The target is the ATP synthase epsilon chain from Mollicutes, and the sequence below may be only one domain of it.

Target sequence: MSIKLKIVTPNGIFIDSKEVEIINVKTIDGDMGILKNMAPFTTALKISQLNFRTNTKTTYLHINGGIMEVTQQECKIITEGLNLVDQHGNILSTPDKFE

The binder is a 94-residue helical miniprotein. The first working design is this one.

Starting binder sequence: DDDDDDADEAEISAESGLSFKTRVKRALARYDLKTLKGLKRAIRRVIRAILADIEAGDISAKDRADVQSVKNIIFDNENPAEVVAALSEFVAAN

The two are predicted to dock like this:
Amino acid sequence: MSIKLKIVTPNGIFIDSKEVEIINVKTIDGDMGILKNMAPFTTALKISQLNFRTNTKTTYLHINGGIMEVTQQECKIITEGLNLVDQHGNILSTPDKFE
Amino acid sequence: DDDDDDADEAEISAESGLSFKTRVKRALARYDLKTLKGLKRAIRRVIRAILADIEAGDISAKDRADVQSVKNIIFDNENPAEVVAALSEFVAAN
């Protein structure tokens, strides 16, 4: 059970179409986990840490705010900037693309 | 060129009374679009304009379609040059 994640920054596409199990975000309407087959909605993301999980790995990002559009099959995020961080929020790198 | 984005934030706040399309047009005119840095800064400013409207709860019915079109342009293009080219066409067509 996975949803496709897309993340875009001013540098270009950071993640194009990555299947993930859940995306945990902090939104202006509260914290939520994004799963496949949710009712479609759009919201703003806080300046905050988000994470997403694939099988056995969780990846953490700090984002400088964002726009999130969710459909039943896809979670799309635009952010003005991001850093790859560890689970404690320590900056690991500032990549242009997720690899 | 490491221009300070804090000055851009003050200008974004001052533009809140302008239409969304006007703010996009001003973002494209503000930076040197012949450089990668200028392209990225223009896109960042457009993103900030969208966020400011969403956070204020303040997208007018007139602007809603334009905001969606610009979000789609940002989502659907692969690199900064393609995004800015599509934004330029968007502002010129209307």

The site poses a mixed chemical problem. Its strands offer a greasy surface, with Val8, Ile67, Ile77 and Ile78 beside the small residues Ala44 and Gly66. Charged groups interrupt it: Glu69 and Glu80 are acidic, Lys6 and Lys76 basic. At one edge runs a loop containing Pro10, Asn11 and Gly12. A binder has to cover the grease without stranding the charges.

The starting binder uses two helices for most of this. On helix 3, Lys40, Ile43 and Ile47 lie near Pro10, Arg44 and Arg48 sit by Glu80, and Ile50, Leu51 and Ile54 cover Ile67 and its neighbors. On helix 4, Gln68 and Lys71 engage Glu69, while Ile74 and Phe75 cover Ile78. Pro80, on helix 5, touches Asn11.

Structures and outcomes here are all computed, not measured: likely, but untested.

## Step 1: Lys40→Asn with Pro80→Met

Here's my read on Lys40→Asn plus Pro80→Met: probably a loss in affinity. The working design stays as it is. Binder Lys40 lies against target Pro10 and Asn11 and hydrogen-bonds to Asn11. Asn40 keeps that hydrogen bond and the Pro10 contact but no longer lies against Asn11. Met80 trades Pro80's contact with Asn11 for Pro10 and Gly12. One possible reason is that the shorter Asn40 covers less of the loop, but the pair can't be separated.

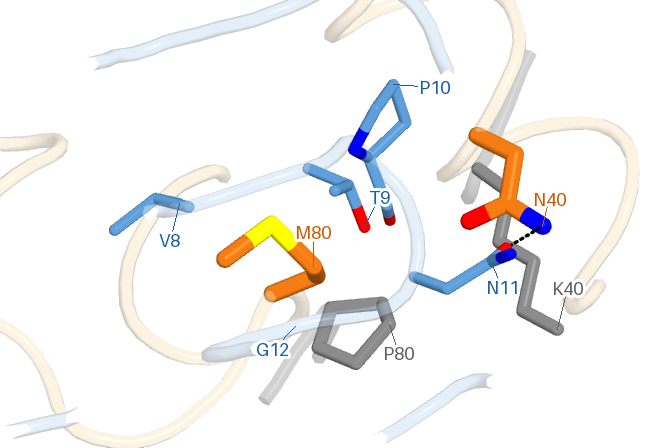
Lys40→Asn and Pro80→Met near target Val8, Thr9, Pro10, Asn11 and Gly12, with old side chains gray, new ones orange and target residues blue. In every panel, a dashed line is a polar contact in that particular model; only those that persist from model to model count as bonds in the text.

## Step 2: Gln68→Asp with Phe75→Met

In silico, Gln68→Asp together with Phe75→Met should lower affinity for the target, so neither edit is kept. Gln68 hydrogen-bonds to target Glu69; Asp68 has no steady contact, and neighboring Lys71 loses its salt bridge to Glu69. Met75 keeps the backbone hydrogen bond to Lys6 and the contacts with Lys76 and Ile78, but gives up Ile77. An acid placed near Glu69 probably brings repulsion, though the loss of the aromatic ring may matter as much.

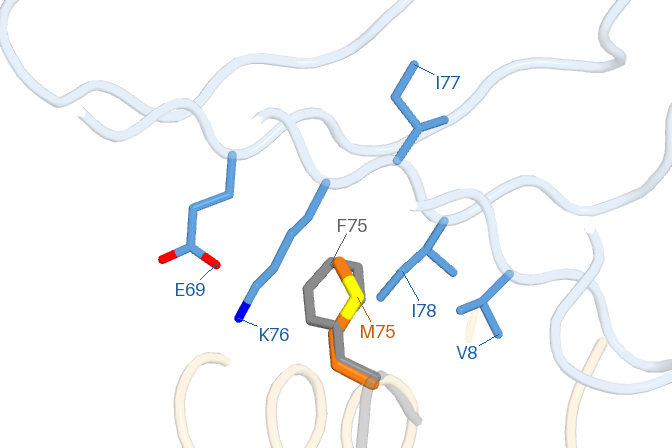
Phe75→Met beside target Val8, Glu69, Lys76, Ile77 and Ile78.

## Step 3: Asn77→Trp

The Asn77→Trp change is predicted to hurt binding, and Asn77 stays. This loop residue starts with only a marginal contact to target Ile13. Trp77 reaches much more of the target: Val8, Thr9, Pro10, Asn11 and Gly12. The contact list alone would suggest a gain, so it doesn't explain the result. A possible cost is the bulk of the indole, which the surroundings may have to shift to admit.

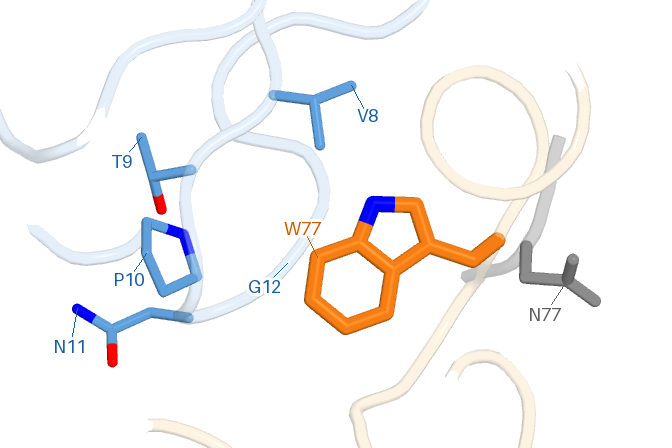
Asn77→Trp beside target Val8, Thr9, Pro10, Asn11 and Gly12.

## Step 4: Ile47→Lys

For the Ile47→Lys variant, binding to the target probably deteriorates. The working design keeps Ile47, which sits in the middle of helix 3 against target Pro10, Ile78 and the side of Glu80. The model can't place Lys47 reliably, so its new contacts are unknown. The likely reason for the loss is that a charged side chain is a poor replacement for a greasy one beside Pro10 and Ile78, even with Glu80 nearby.

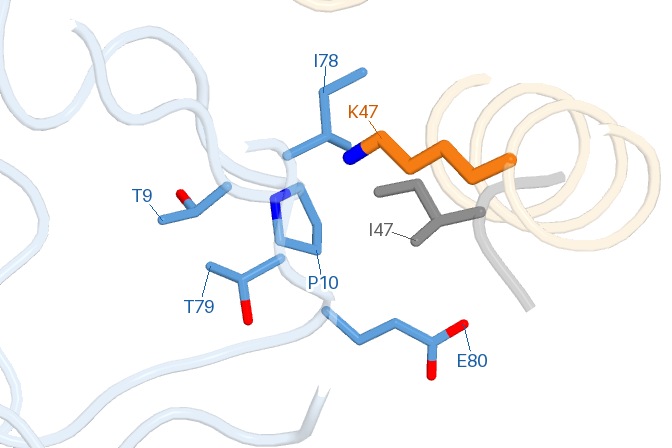
Ile47→Lys among target Thr9, Pro10, Ile78, Thr79 and Glu80.

## Step 5: Lys40→Val

The Lys40→Val variant shows much improved predicted binding to the target, and it becomes the working design. On paper it loses contacts: the hydrogen bond to target Asn11 goes, along with the packing there, and Val40 touches only Pro10. The inference is that a small, apolar side chain suits the spot beside proline better than a long, charged one, which must give up water to sit there.

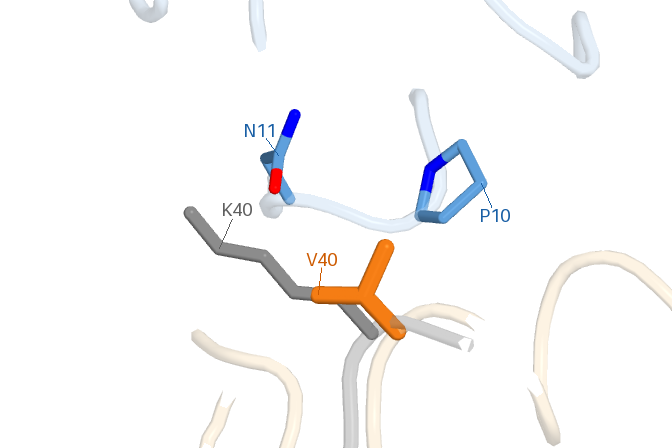
Lys40→Val beside target Pro10 and Asn11.

## Step 6: Glu9→Leu with Lys71→Met

Here's my read on Glu9→Leu plus Lys71→Met: probably a gain in affinity. Both edits are carried forward. Residue 9, on helix 1, has no steady target contact before or after. At position 71 on helix 4, the salt bridge to target Glu69 disappears, and Met71 lies against Ile67 as well as Ile78. Ile54 also gains contact with Ala44. Met's flexible, apolar chain plausibly matches the two isoleucines, but Leu9 could contribute through the binder's own fold.

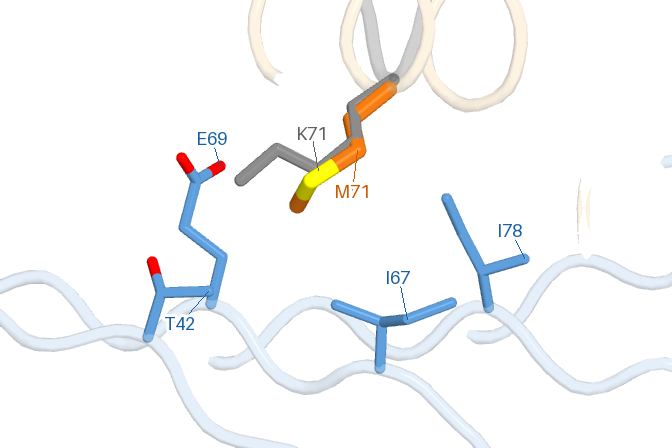
Lys71→Met beside target Thr42, Ile67, Glu69 and Ile78.

## Step 7: Glu55→Asp with Gln68→Glu

In silico, Glu55→Asp together with Gln68→Glu should lower affinity for the target, and by a large margin. The working design is unchanged. Glu55, near the end of helix 3, makes only slight contact with target Ala44, and the shorter Asp55 makes none that lasts. Glu68 loses Gln68's hydrogen bond to Glu69. Like charges meeting at position 68 are a likely contributor, as they may be for Asp68 in step 2, but both of those tests are pairs.

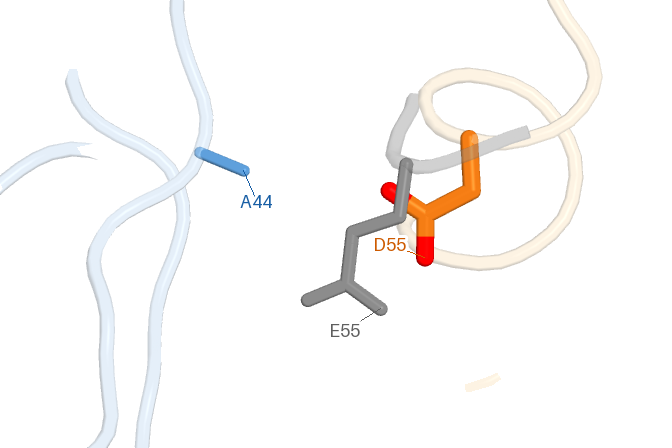
Glu55→Asp near target Ala44.

## Step 8: Ile12→Val with Glu55→Lys

The change of Ile12→Val plus Glu55→Lys is predicted to help binding, and both edits join the working design. Residue 12, on helix 1, has no steady contact with the target in either form. Lys55 settles against target Ala44, where Glu55 made only slight contact. The carbon chain of lysine is longer, which may let it cover the alanine. The gain belongs to the pair, since neither edit is tried alone.

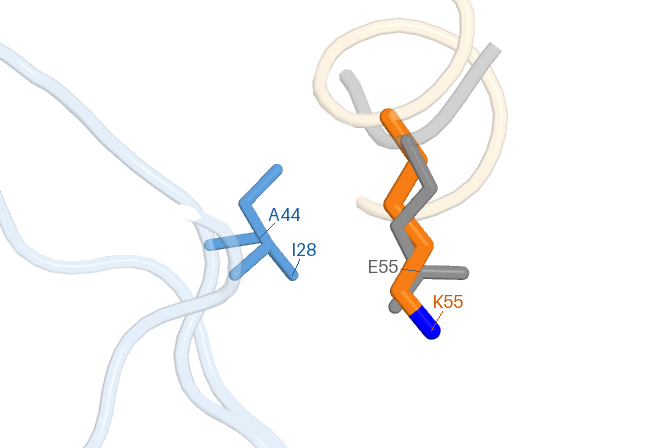
Glu55→Lys beside target Ile28 and Ala44.

## Step 9: Met71→Trp

For the Met71→Trp variant, binding to the target probably deteriorates, and strongly. Met71 stays. Trp71 keeps contact with target Ile67 and Ile78 and adds packing and a hydrogen bond to Glu69. Around it, though, Gln68 loses its own hydrogen bond to Glu69 and Ile54 loses Thr43, while Phe75 gains Val8. The rigid bulk of tryptophan may disturb its neighbors; the contacts gained and lost don't clearly account for so large a drop.

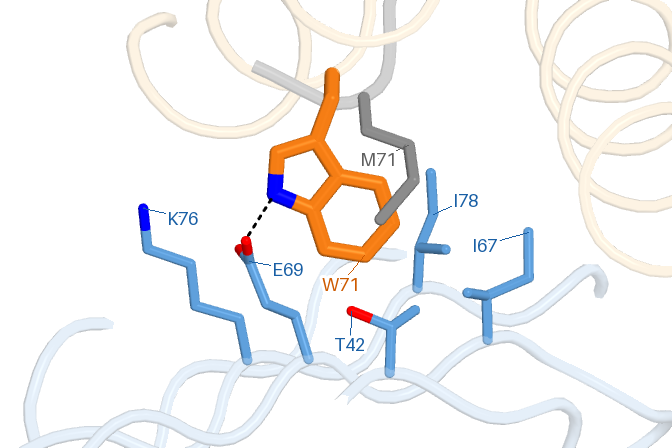
Met71→Trp beside target Thr42, Ile67, Glu69, Lys76 and Ile78.

## Step 10: Val40→His with Arg44→Asn

The variant with Val40→His and Arg44→Asn shows much reduced predicted binding to the target, and the working design keeps Val40 and Arg44. His40 adds contact with target Asn11, including a hydrogen bond. Asn44 leaves Glu80 and rests against Pro10, while Arg48 no longer packs against Glu80. Phe75 gains Val8. Removing a positive charge near Glu80 is a plausible cost, and the polar ring at position 40 may be another.

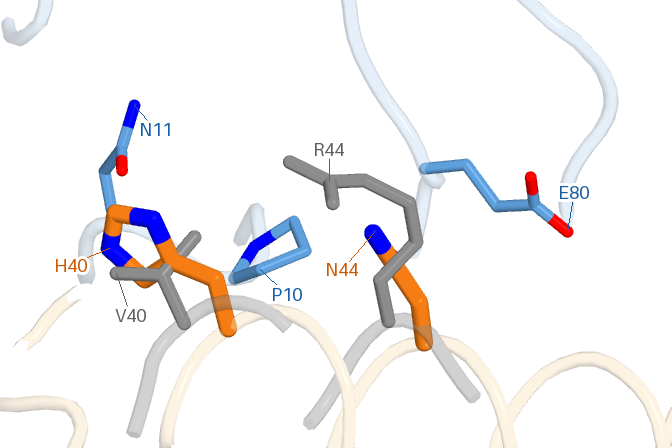
Val40→His and Arg44→Asn near target Pro10, Asn11 and Glu80.

## Step 11: Arg44→His with Pro80→Glu

Here's my read on Arg44→His plus Pro80→Glu: probably a large loss in affinity. Neither is adopted. Arg44 lies along target Glu80, and the binder's Pro80 touches target Asn11. Neither replacement can be placed with confidence, so the new contacts can't be read. Histidine is shorter than arginine and often uncharged, so it may answer Glu80 less well, but the pair leaves the blame open.

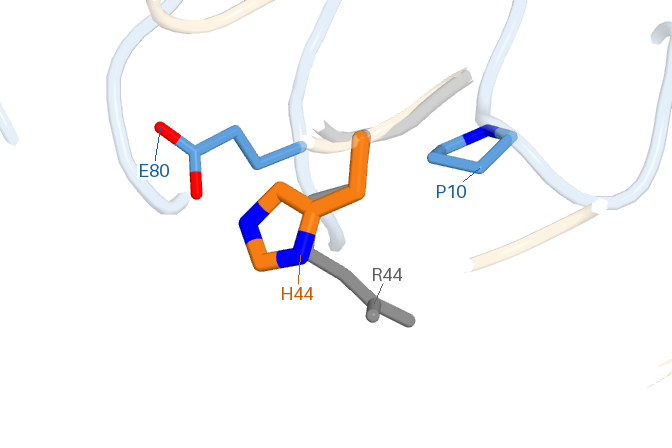
Arg44→His near target Pro10 and Glu80, with the variant laid onto the earlier design's pose.

## Step 12: Arg48→Met with Gln68→Phe

In silico, Arg48→Met together with Gln68→Phe should lower affinity for the target by a wide margin. The working design holds. Arg48 forms a salt bridge with target Glu80, and Gln68 hydrogen-bonds to Glu69. The model is unsure where either new side chain goes. Both edits replace a polar group facing an acid with an apolar one, which probably leaves the acids poorly satisfied; how the loss divides between them is unknown.

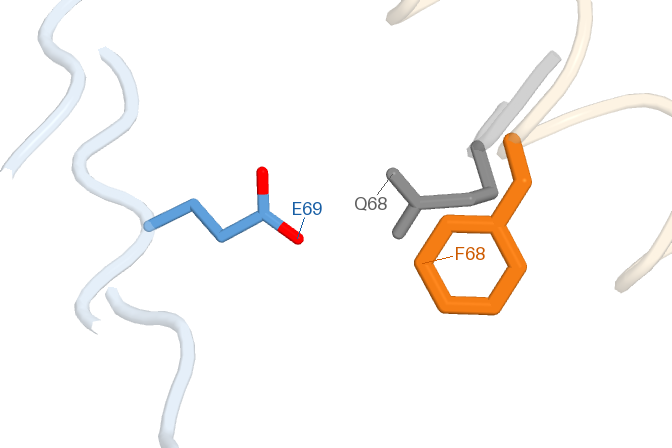
Gln68→Phe near target Glu69.

## Step 13: Gln68→Ser with Asn77→Val

The change of Gln68→Ser plus Asn77→Val is predicted to hurt binding badly, and it is dropped. Ser68 has no steady target contact in place of the hydrogen bond to Glu69, perhaps because its side chain is too short to reach. Val77, like Asn77, only grazes target Ile13. The visible change is therefore at position 68, but that doesn't prove position 77 harmless.

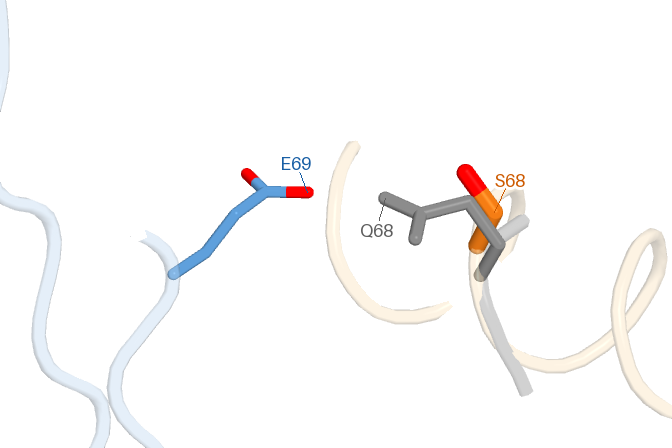
Gln68→Ser near target Glu69.

## Step 14: Leu51→Ile with Gln68→His

For the variant with Leu51→Ile and Gln68→His, binding to the target probably persists unchanged. The working design stays. Ile51 keeps Leu51's contacts with target Gly66 and Ile67 and adds Glu80. His68 loses the hydrogen bond to Glu69 and makes only a faint contact there, while Lys55 gains Ile28. Leucine and isoleucine are similarly greasy, which may explain the tolerance at 51. The loss of Gln68's hydrogen bond is evidently not ruinous in this pairing.

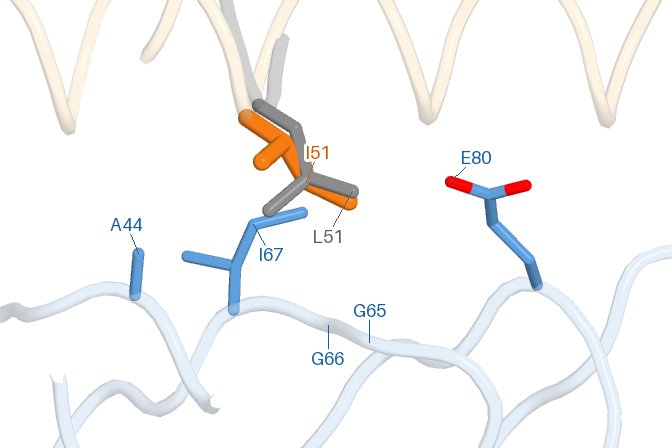
Leu51→Ile beside target Ala44, Gly65, Gly66, Ile67 and Glu80.

## Step 15: Ile74→Trp

The Ile74→Trp variant shows much reduced predicted binding to the target, so Ile74 remains. Both side chains touch the same target residues, Val8 and Ile78, and Phe75 even gains Val8. The contacts don't explain the drop. Size is the obvious difference, and tryptophan may simply be too large for the space between helix 4 and the strands.

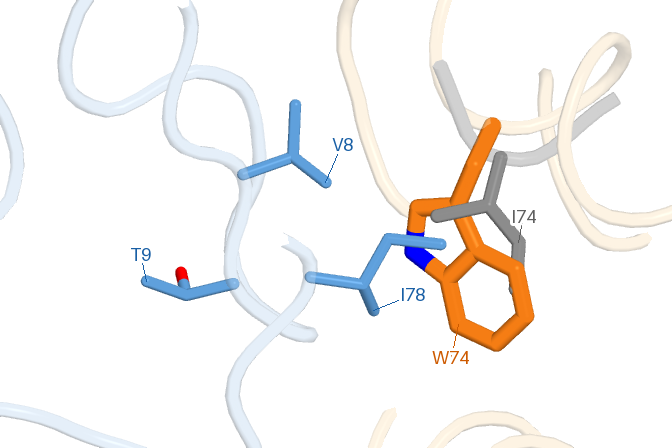
Ile74→Trp beside target Val8, Thr9 and Ile78.

## Step 16: Val40→Ala

Here's my read on Val40→Ala: probably no real difference. Val40 is retained. Ala40 still touches target Pro10, and the binder's Pro80 picks up Gly12. Both residues are small and apolar, which is likely why the exchange costs so little.

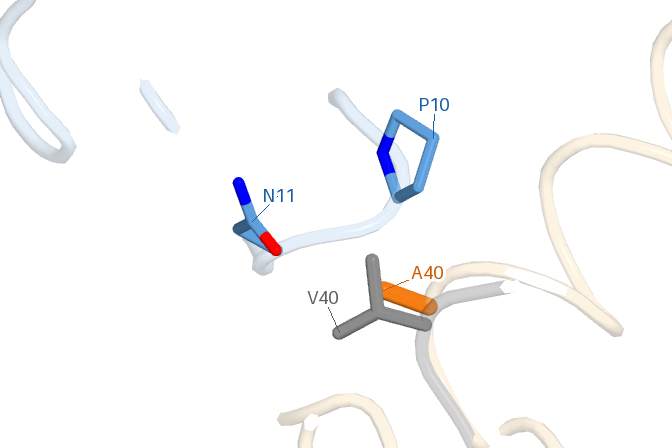
Val40→Ala beside target Pro10 and Asn11.

## Step 17: Leu51→Gln with Pro80→Leu

In silico, Leu51→Gln together with Pro80→Leu should lower affinity for the target substantially. Neither edit is kept. Leu51 covers target Gly66 and Ile67, and Pro80 touches Asn11; neither new side chain has a dependable position in the model. A polar amide is a likely misfit against Ile67, in contrast to the isoleucine of step 14, but Leu80 may share the cost.

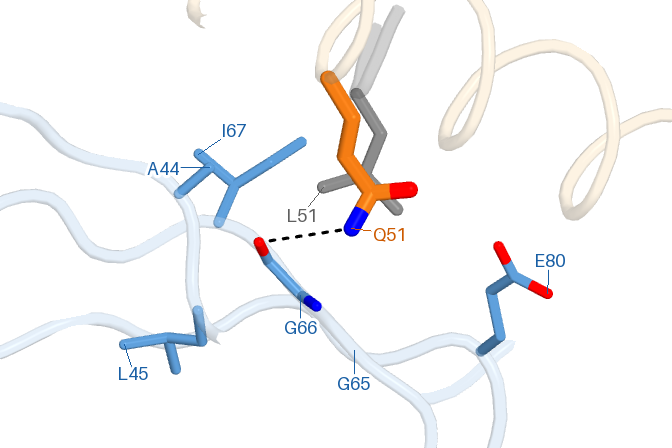
Leu51→Gln near target Ala44, Leu45, Gly65, Gly66, Ile67 and Glu80.

## Step 18: Ile47→His with Gln68→Tyr

The change of Ile47→His plus Gln68→Tyr is predicted to hurt binding, and the working design stands. His47 keeps target Pro10 and Ile78, gains Thr9 and loses Glu80. Tyr68 turns from Glu69 to Thr42, with packing and a hydrogen bond. Phe75 gains Val8, while Leu51 loses Gly66. Histidine's polarity probably suits this greasy spot poorly, as lysine's may in step 4, though Tyr68 could also be responsible.

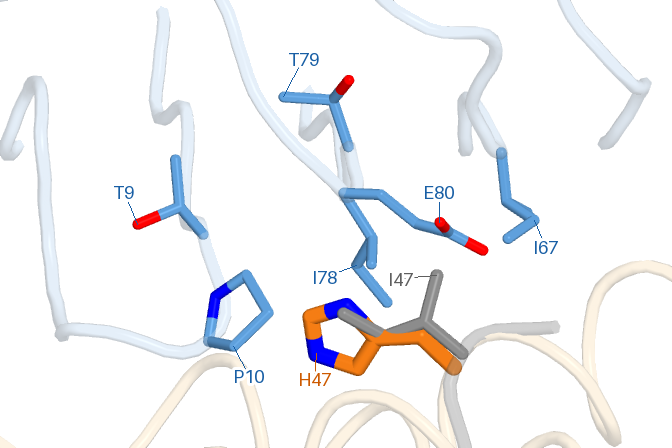
Ile47→His among target Thr9, Pro10, Ile67, Ile78, Thr79 and Glu80.

## The design that stands

The best design overall is the one reached at step 8. It differs from the start by Glu9→Leu, Ile12→Val, Lys40→Val, Glu55→Lys and Lys71→Met, and its predicted binding is far better than the starting design's.

Final binder sequence: DDDDDDADLAEVSAESGLSFKTRVKRALARYDLKTLKGLVRAIRRVIRAILADIKAGDISAKDRADVQSVMNIIFDNENPAEVVAALSEFVAAN

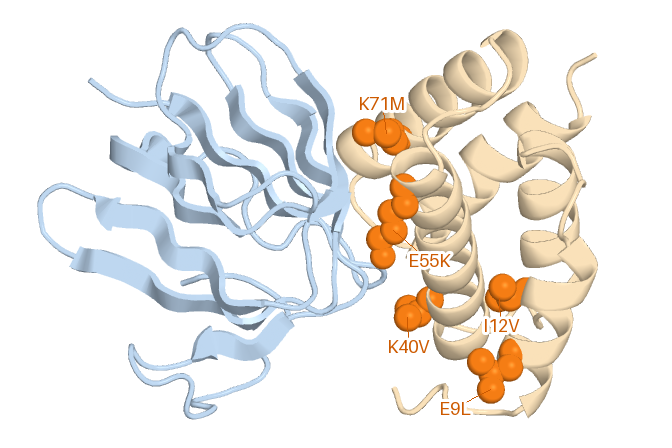
The whole final complex, with the target pale blue, the binder pale orange and the side chains that differ from the start shown as orange spheres.

## What this target wants from a binder

The predictions favor a greasy center on helices 3 and 4. Position 47 wants an apolar side chain against Pro10 and Ile78: lysine alone loses there, and histidine loses in a pair. Position 51 seems to accept leucine or isoleucine over Gly66 and Ile67, while glutamine appears only in a losing pair. Position 74 favors isoleucine over tryptophan. Position 71 does well with methionine across Ile67 and Ile78, though its gain came alongside Leu9; tryptophan there is strongly disfavored.

Beside Pro10, position 40 wants something small and apolar. Valine and alanine come out alike, and valine clearly beats lysine. Asparagine and histidine both hydrogen-bond to Asn11, yet both sit in losing pairs, so that bond looks like a poor guide.

At the rim, the predictions favor keeping Arg44 and Arg48 near Glu80, although their replacements were tested only in pairs. Gln68 is a sensible partner for Glu69. Aspartate, glutamate, serine, phenylalanine and tyrosine there all belong to losing pairs, but histidine belongs to a neutral one, so the hydrogen bond may not be essential. Lys55 looks useful beside Ala44, with its credit shared with Val12. Phe75 and Pro80 are best left alone for now, since every alternative tried came in a losing pair.

The broader caution is about counting contacts. Tryptophan at 71, 74 or 77 keeps or adds contacts and still loses each time. On this surface, the predictions favor side chains that match their surroundings in size and polarity over those that simply touch more.